User: The target is a hemerythrin HHE cation binding domain-containing protein from Burkholderiaceae: MSLTTILKGEHQEIFRLLEACRDLGLTDAGRAKLKEAKALVMAHLAREDRSLYPQMQQHAVTKDLATSYASEMKGISQEVLTFFDSLERGKTGMDFARQMGAAIVHLRQRMTREEIRLYPAFDQHCA

The starting design is a 73-residue minibinder: SFSRRVRRYIRFLRKLLGKNEKIFEEVKKLLEEYEEKDDADAEKYALFGVLAYLDENGYGKEFLKFVKEEEKR

This is the structural model for those sequences.
């Protein structure tokens, strides 16, 4: 199984877990799903950092694209992980609800851009 | 479309929340903000925040049931 096929599968599983968390609410079962989603996000980001970005940064054709995406993902990843931590600590209220929705939307939009642009460039030039 | 479902969500929430104007107006505003983004993925994930807030106030289960029925349409 190719690296980018694995990475896309992780995207699908992350959002399956987040949807299950949505459907269960902030119950014990929903919080367990949230913890699962957080762990998978962390593992996914580590796989990209170890296996995707270094190879793309070694190739002139993909170097600038990979550097730009890695830089942006750092910001998005911190926002998402901060959101997970806040939720685990029991933060509530409308401002937190807005932050939750925004973080999840930003994550989805970024992962879509990875699948449309970043991963095809890896497959074409680095695989 | 997401725009049509947002109107149905707002109409349902008006009924669900009754005279709880503060909660209704805050949730309506959040739904309209996501509708304005014109984002193909916005509906599915924008509702996470709405549902979490409603759940904190005791309305989450009823709204989630409505959302899941609308998603089947």

Where do they meet?

Advisor: The binder lies across a mostly helical surface of the target. Binder Y45 and F48 cover a hydrophobic patch formed by target F15, L18, M100 and I104, while binder L30 and Y53 rest against target M94. Around them are charged target residues, including E19, R22, D23, R98 and R108. All structures and binding effects here are computational predictions, with no experimental measurements behind them.

User: Taking the starting design as the baseline, what does E26D do?

Advisor: Predicted binding is essentially unchanged, so the baseline stays. Binder E26, in helix 2, lies against target M94, and the shorter aspartate keeps both that contact and the negative charge.

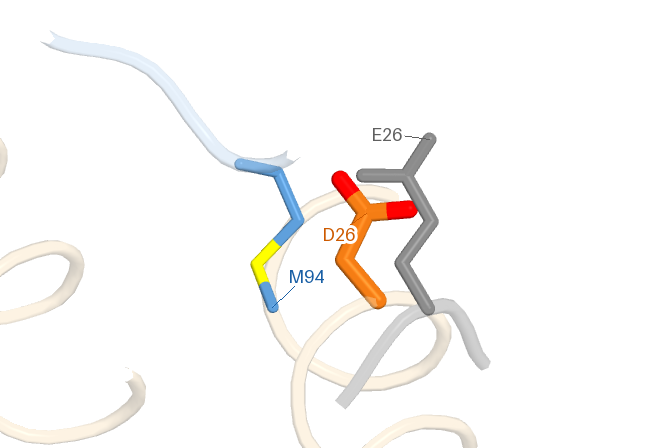
Binder substitution E26D beside target M94, with the old side chain in gray, the new one in orange and target residues in blue. Dashes in these pictures mark polar contacts in a single prediction; the text follows the consensus of the predictions, so the two can differ.

User: What about K37I?

Advisor: It is predicted to strengthen binding greatly, and this mutant becomes the baseline. The binder's loop lysine has no stable contact with the target, whereas isoleucine settles against target V105. A branched hydrocarbon suits a valine neighbor, which probably explains the gain. Binder A42 also meets target Q109, and binder L64 reaches target R22.

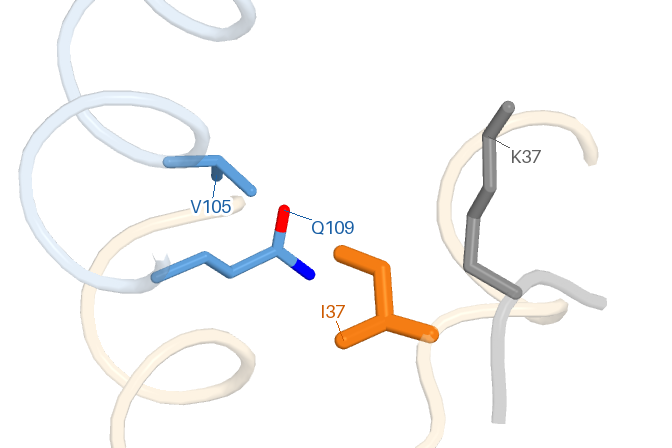
Binder substitution K37I with target V105 and Q109.

User: And G18K?

Advisor: This substitution is predicted to weaken binding sharply, so it is dropped. Neither residue engages the target from this binder loop. Binder A42 shifts from target Q109 to R108, and binder A52 meets target M100, but these changes hardly explain the loss. The loop may need a backbone shape that glycine adopts more easily.

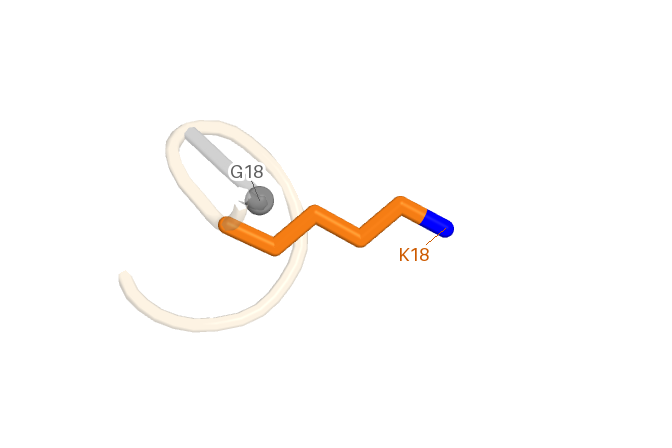
Binder substitution G18K, with no target residue near enough to be drawn.

User: How does K29Q fare?

Advisor: Binding is predicted to stay about the same, and the baseline keeps K29. That lysine, in helix 2, makes no lasting contact, and glutamine only grazes target R98. Binder E26 gains contact with target M94, to no evident benefit.

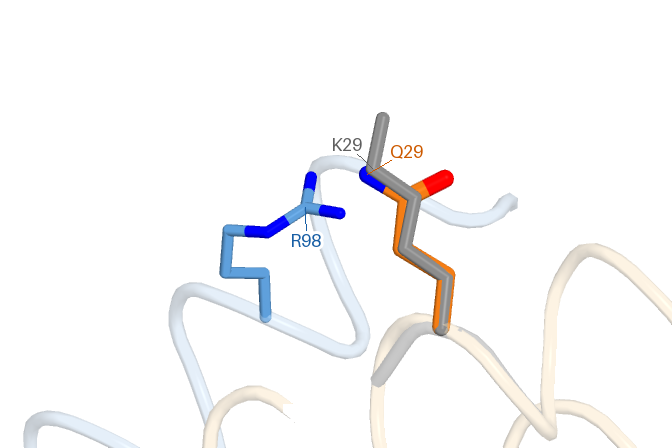
Binder substitution K29Q near target R98.

User: What happens with V27F?

Advisor: The mutant is predicted to weaken binding considerably and is set aside. In helix 2, valine just brushes target M94, while phenylalanine presses against it. Binder D39 also gains a salt bridge to target R108. However, binder Y45 loses target R108, and binder F48 loses target L18. The bulky ring may shift the binder, adding contacts at the edge at the expense of the center.

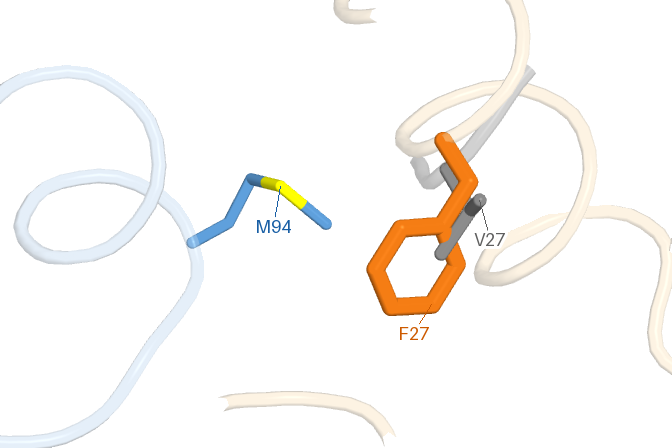
Binder substitution V27F beside target M94.

User: What about L64V+K68P?

Advisor: Together they are predicted to weaken binding severely, and neither is kept. In the baseline's helix 4, L64 lies against target R22 and D23, and K68 forms a salt bridge with that aspartate. The mutant has no reliable modelled placement, so its contacts are unknown. Proline removes the charge and tends to break helices, and valine is shorter than leucine, but their effects cannot be separated here.

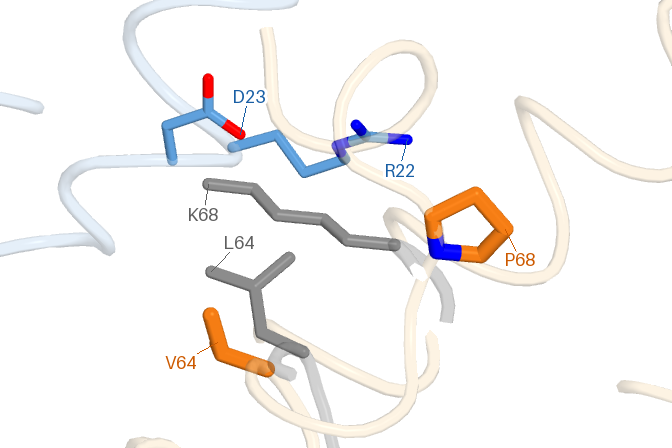
Binder substitutions L64V+K68P, overlaid on the earlier design's pose, with target R22 and D23.

User: What does E33K do?

Advisor: It is predicted to weaken binding, so E33 stays. This glutamate in binder helix 2 forms a salt bridge with target R98, while lysine finds no steady partner. Reversing the charge probably costs the attraction to that arginine.

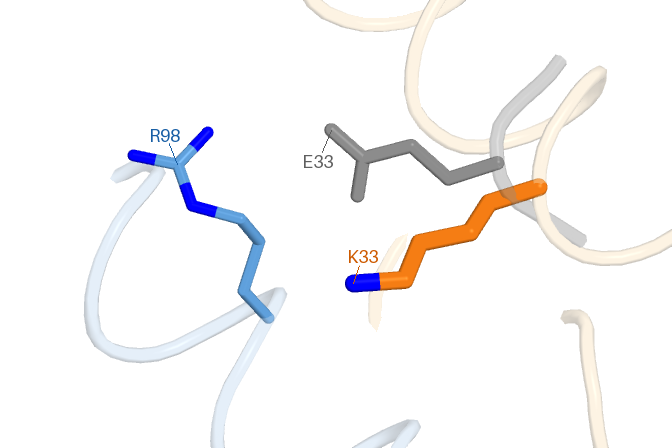
Binder substitution E33K near target R98.

User: And L64F?

Advisor: This too is predicted to weaken binding, and leucine is retained. Phenylalanine still lies against target R22 and D23, and binder K44 gains a hydrogen bond to R22 involving the backbone. But binder K68 loses its salt bridge with target D23 and ends up near the like-charged R22. The larger ring seems to upset the neighboring charge pairing.

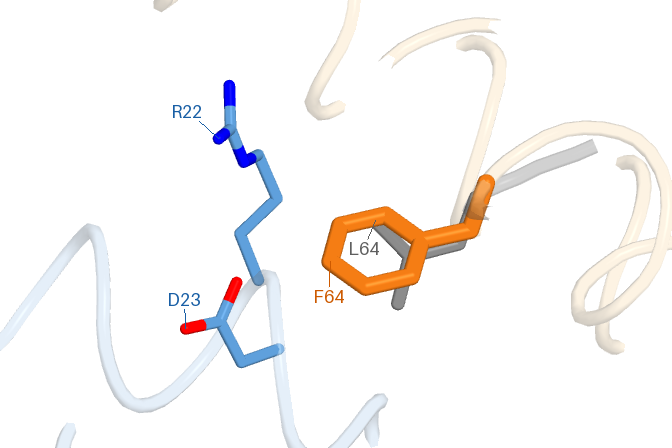
Binder substitution L64F with target R22 and D23.

User: How about E56L?

Advisor: The substitution is predicted to weaken binding markedly and is not carried forward. E56, in binder helix 3, rests on target T92 and hydrogen bonds to the backbone of target G93. Leucine keeps the T92 contact and adds target L26, but its side chain cannot hydrogen bond. That polar link to the target's loop appears to be worth more than the added packing.

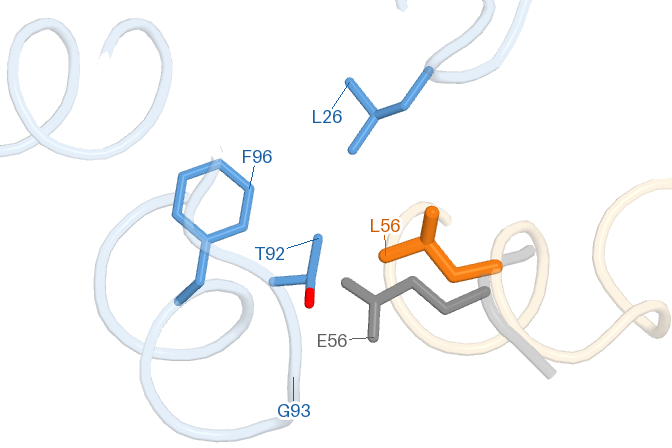
Binder substitution E56L with target L26, T92, G93 and F96.

User: What does Y45W change?

Advisor: It is predicted to weaken binding by a wide margin, so tyrosine stays. From binder helix 3, Y45 contacts target F15, I104 and R108 and hydrogen bonds to target E19. Tryptophan still touches these residues and reaches target L18, but the hydrogen bond disappears, as does the contact between binder A42 and target Q109. The larger ring, lacking a hydroxyl, may fit this mixed surface less well.

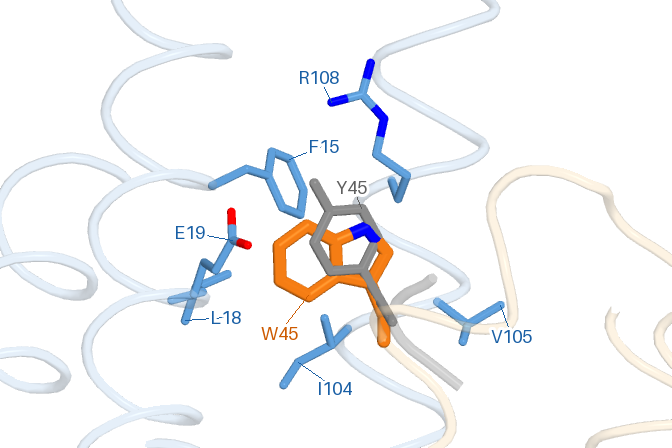
Binder substitution Y45W with target F15, L18, E19, I104, V105 and R108.

User: What about Y34F+A46G?

Advisor: The pair is predicted to strengthen binding, and this mutant becomes the baseline. In binder helix 2, Y34 only skims target A97, R98, G101 and A102, whereas F34 sits firmly on G101, A102 and V105. In helix 3, A46 grazes target V105, and G46 lightly touches both G101 and V105.

Binder Y45 now reaches target V105 and binder D39 hydrogen bonds to target Q109, although binder I37 loses V105 and binder F48 loses target M100. Removing a hydroxyl and a methyl may let the binder nestle closer to this nonpolar stretch, but neither substitution can be credited alone.

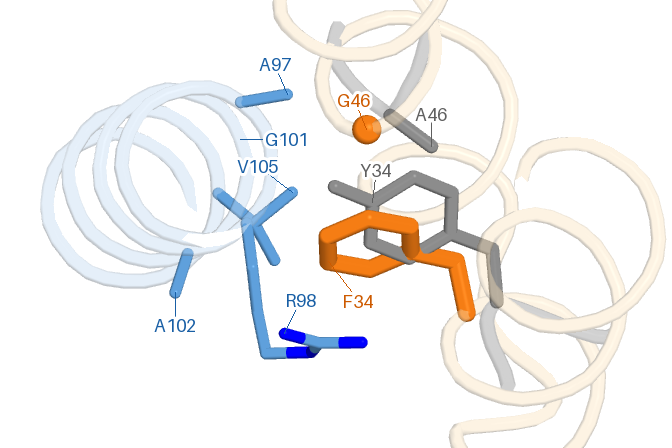
Binder substitutions Y34F+A46G with target A97, R98, G101, A102 and V105.

User: What does E26D do on this baseline?

Advisor: Again there is no appreciable change in predicted binding, and E26 stays. Aspartate makes fuller contact with target M94 than glutamate does here. Binder K29 also reaches M94 but comes near the like-charged target R98, and binder L30 loses target A97. These shifts may cancel out.

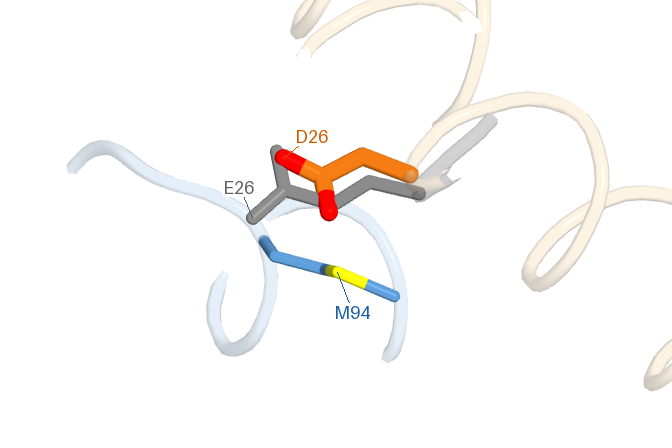
Binder substitution E26D beside target M94.

User: And Y53W?

Advisor: This mutant is predicted to weaken binding substantially and is discarded. Both rings lie on target G93 and M94 from binder helix 3. Binder L30 loses target A97, while binder F48 regains target M100. The contacts do not account for so large a loss, though tryptophan may be too bulky here.

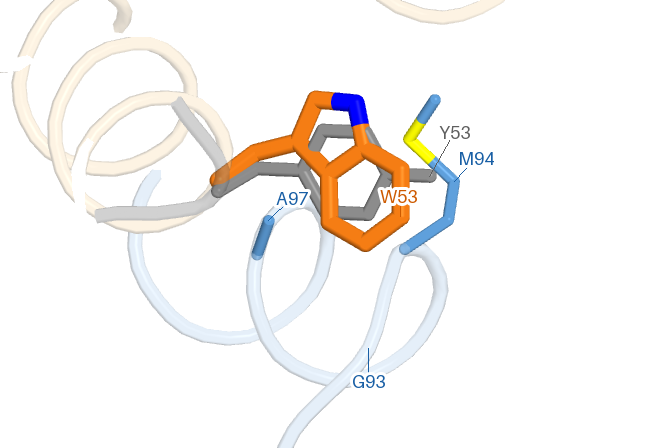
Binder substitution Y53W with target G93, M94 and A97.

User: How does E56L fare on this baseline?

Advisor: It is again predicted to weaken binding, though by less than before, and glutamate stays. Leucine touches target L26 and T92, and binder A52 also reaches L26, but the hydrogen bond to the backbone of target G93 is gone. The same result on both baselines supports the idea that this bond matters.

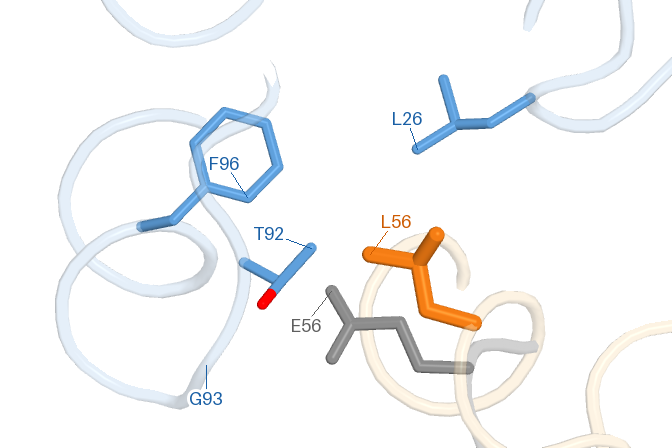
Binder substitution E56L with target L26, T92, G93 and F96.

User: What about A42I?

Advisor: Isoleucine is predicted to weaken binding, so it is not adopted. A42, in binder helix 3, sits against target V105 in this baseline, yet the larger residue holds no stable contact. The hydrogen bond from binder D39 to target Q109 also goes. There may be too little room, forcing this end of the helix away.

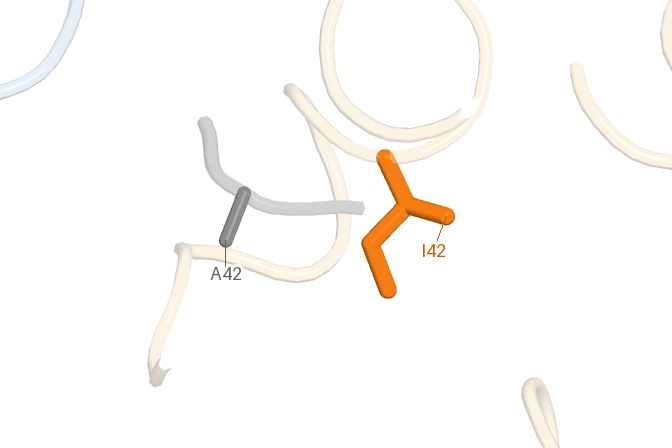
Binder substitution A42I, with the old binder overlaid on the new pose and no target residue near enough to be drawn.

User: What does R7E do?

Advisor: The charge reversal leaves predicted binding about level, and R7 is retained. Neither residue engages the target from binder helix 1, which fits the lack of effect.

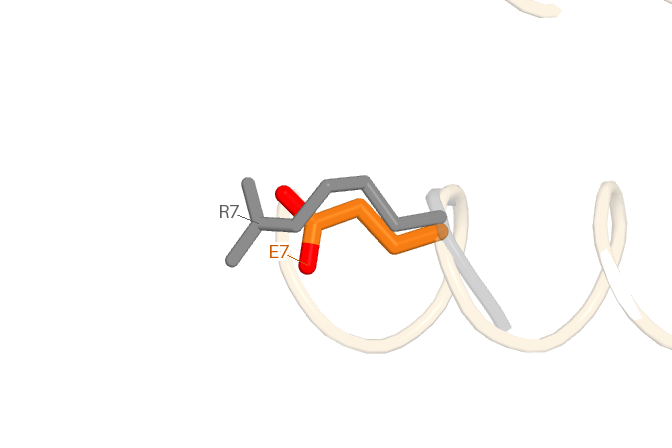
Binder substitution R7E, with no target residue near enough to be drawn.

User: And E43S?

Advisor: It is predicted to strengthen binding, making this mutant the baseline. The glutamate in binder helix 3 has no steady target contact, and serine only brushes target V105. Binder A42 now meets target R108 and Q109, and binder F48 recovers target M100. Meanwhile, binder D41 leaves R108, and binder K44 loses its salt bridge with target E19. The benefit is probably indirect, with a small, uncharged residue letting the helix seat better.

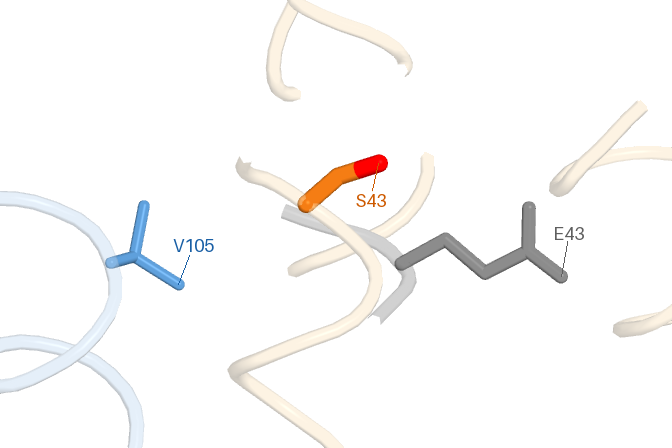
Binder substitution E43S near target V105.

User: What happens with Y45F?

Advisor: Removing the hydroxyl is predicted to weaken binding, so Y45 remains. Phenylalanine keeps target F15, I104 and R108 but loses V105, and binder F48 slips off target M100. Tyrosine shows no hydrogen bond to target E19 in this baseline, so that bond cannot be the whole explanation. Taken with Y45W, this suggests that tyrosine's size and shape suit the site.

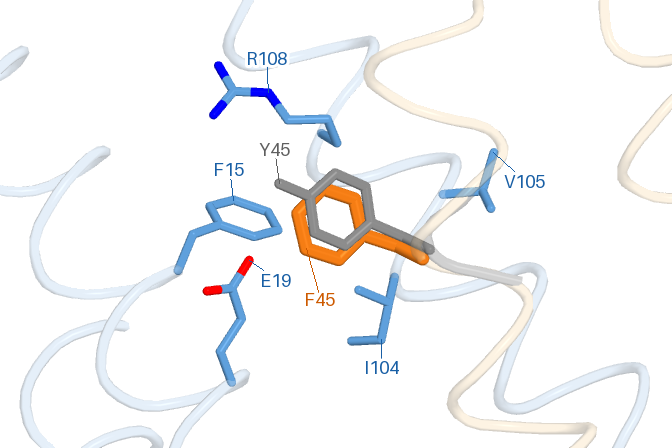
Binder substitution Y45F with target F15, E19, I104, V105 and R108.

User: Which design is best overall?

Advisor: The one carrying Y34F+K37I+E43S+A46G. It has a confidently modelled interface and is predicted to bind far more strongly than the starting design.

Its sequence is: SFSRRVRRYIRFLRKLLGKNEKIFEEVKKLLEEFEEIDDADASKYGLFGVLAYLDENGYGKEFLKFVKEEEKR

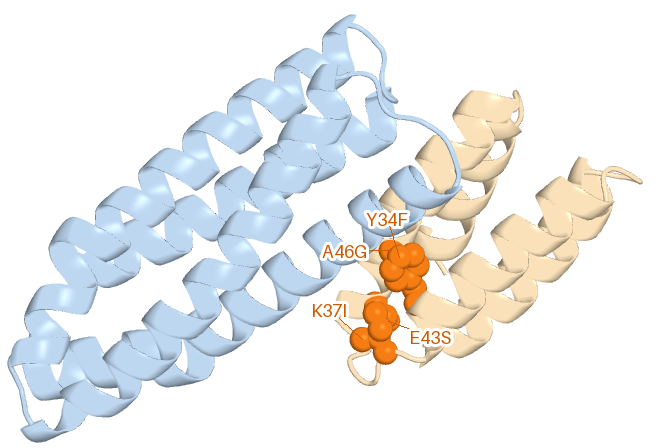
The whole final complex, with the target in pale blue, the binder in pale orange and side chains that differ from the start as orange spheres.

User: So what does this target want from a binder?

Advisor: The predictions favor an aromatic center: binder Y45 on target F15, I104, V105 and R108, with binder F48 on target L18, R22, M100 and I104. Binder L30 and Y53 cover target M94 and A97. Along the target helix from G101 to Q109, they favor binder F34 together with G46, small residues at 42 and 43, and isoleucine over lysine at 37, even though I37 loses its direct contact.

Around the rim, they favor matched polar partners. Binder E33 pairs with target R98, K68 with target D23 and E71 with target R22, where binder L51 and L64 also pack. Binder E56 hydrogen bonds to the backbone of target G93, and binder D39 to target Q109. Of these polar residues, only E33 and E56 are tested alone.

The predictions disfavor extra bulk at binder positions 27, 42, 45, 53 and 64, along with phenylalanine at 45, lysine at 18 or 33, leucine at 56, and L64V+K68P. The substitutions tried at 7, 26 and 29 make little difference. Overall, they favor a close fit that preserves the polar links to target R98, D23 and G93 over larger side chains that merely add contact.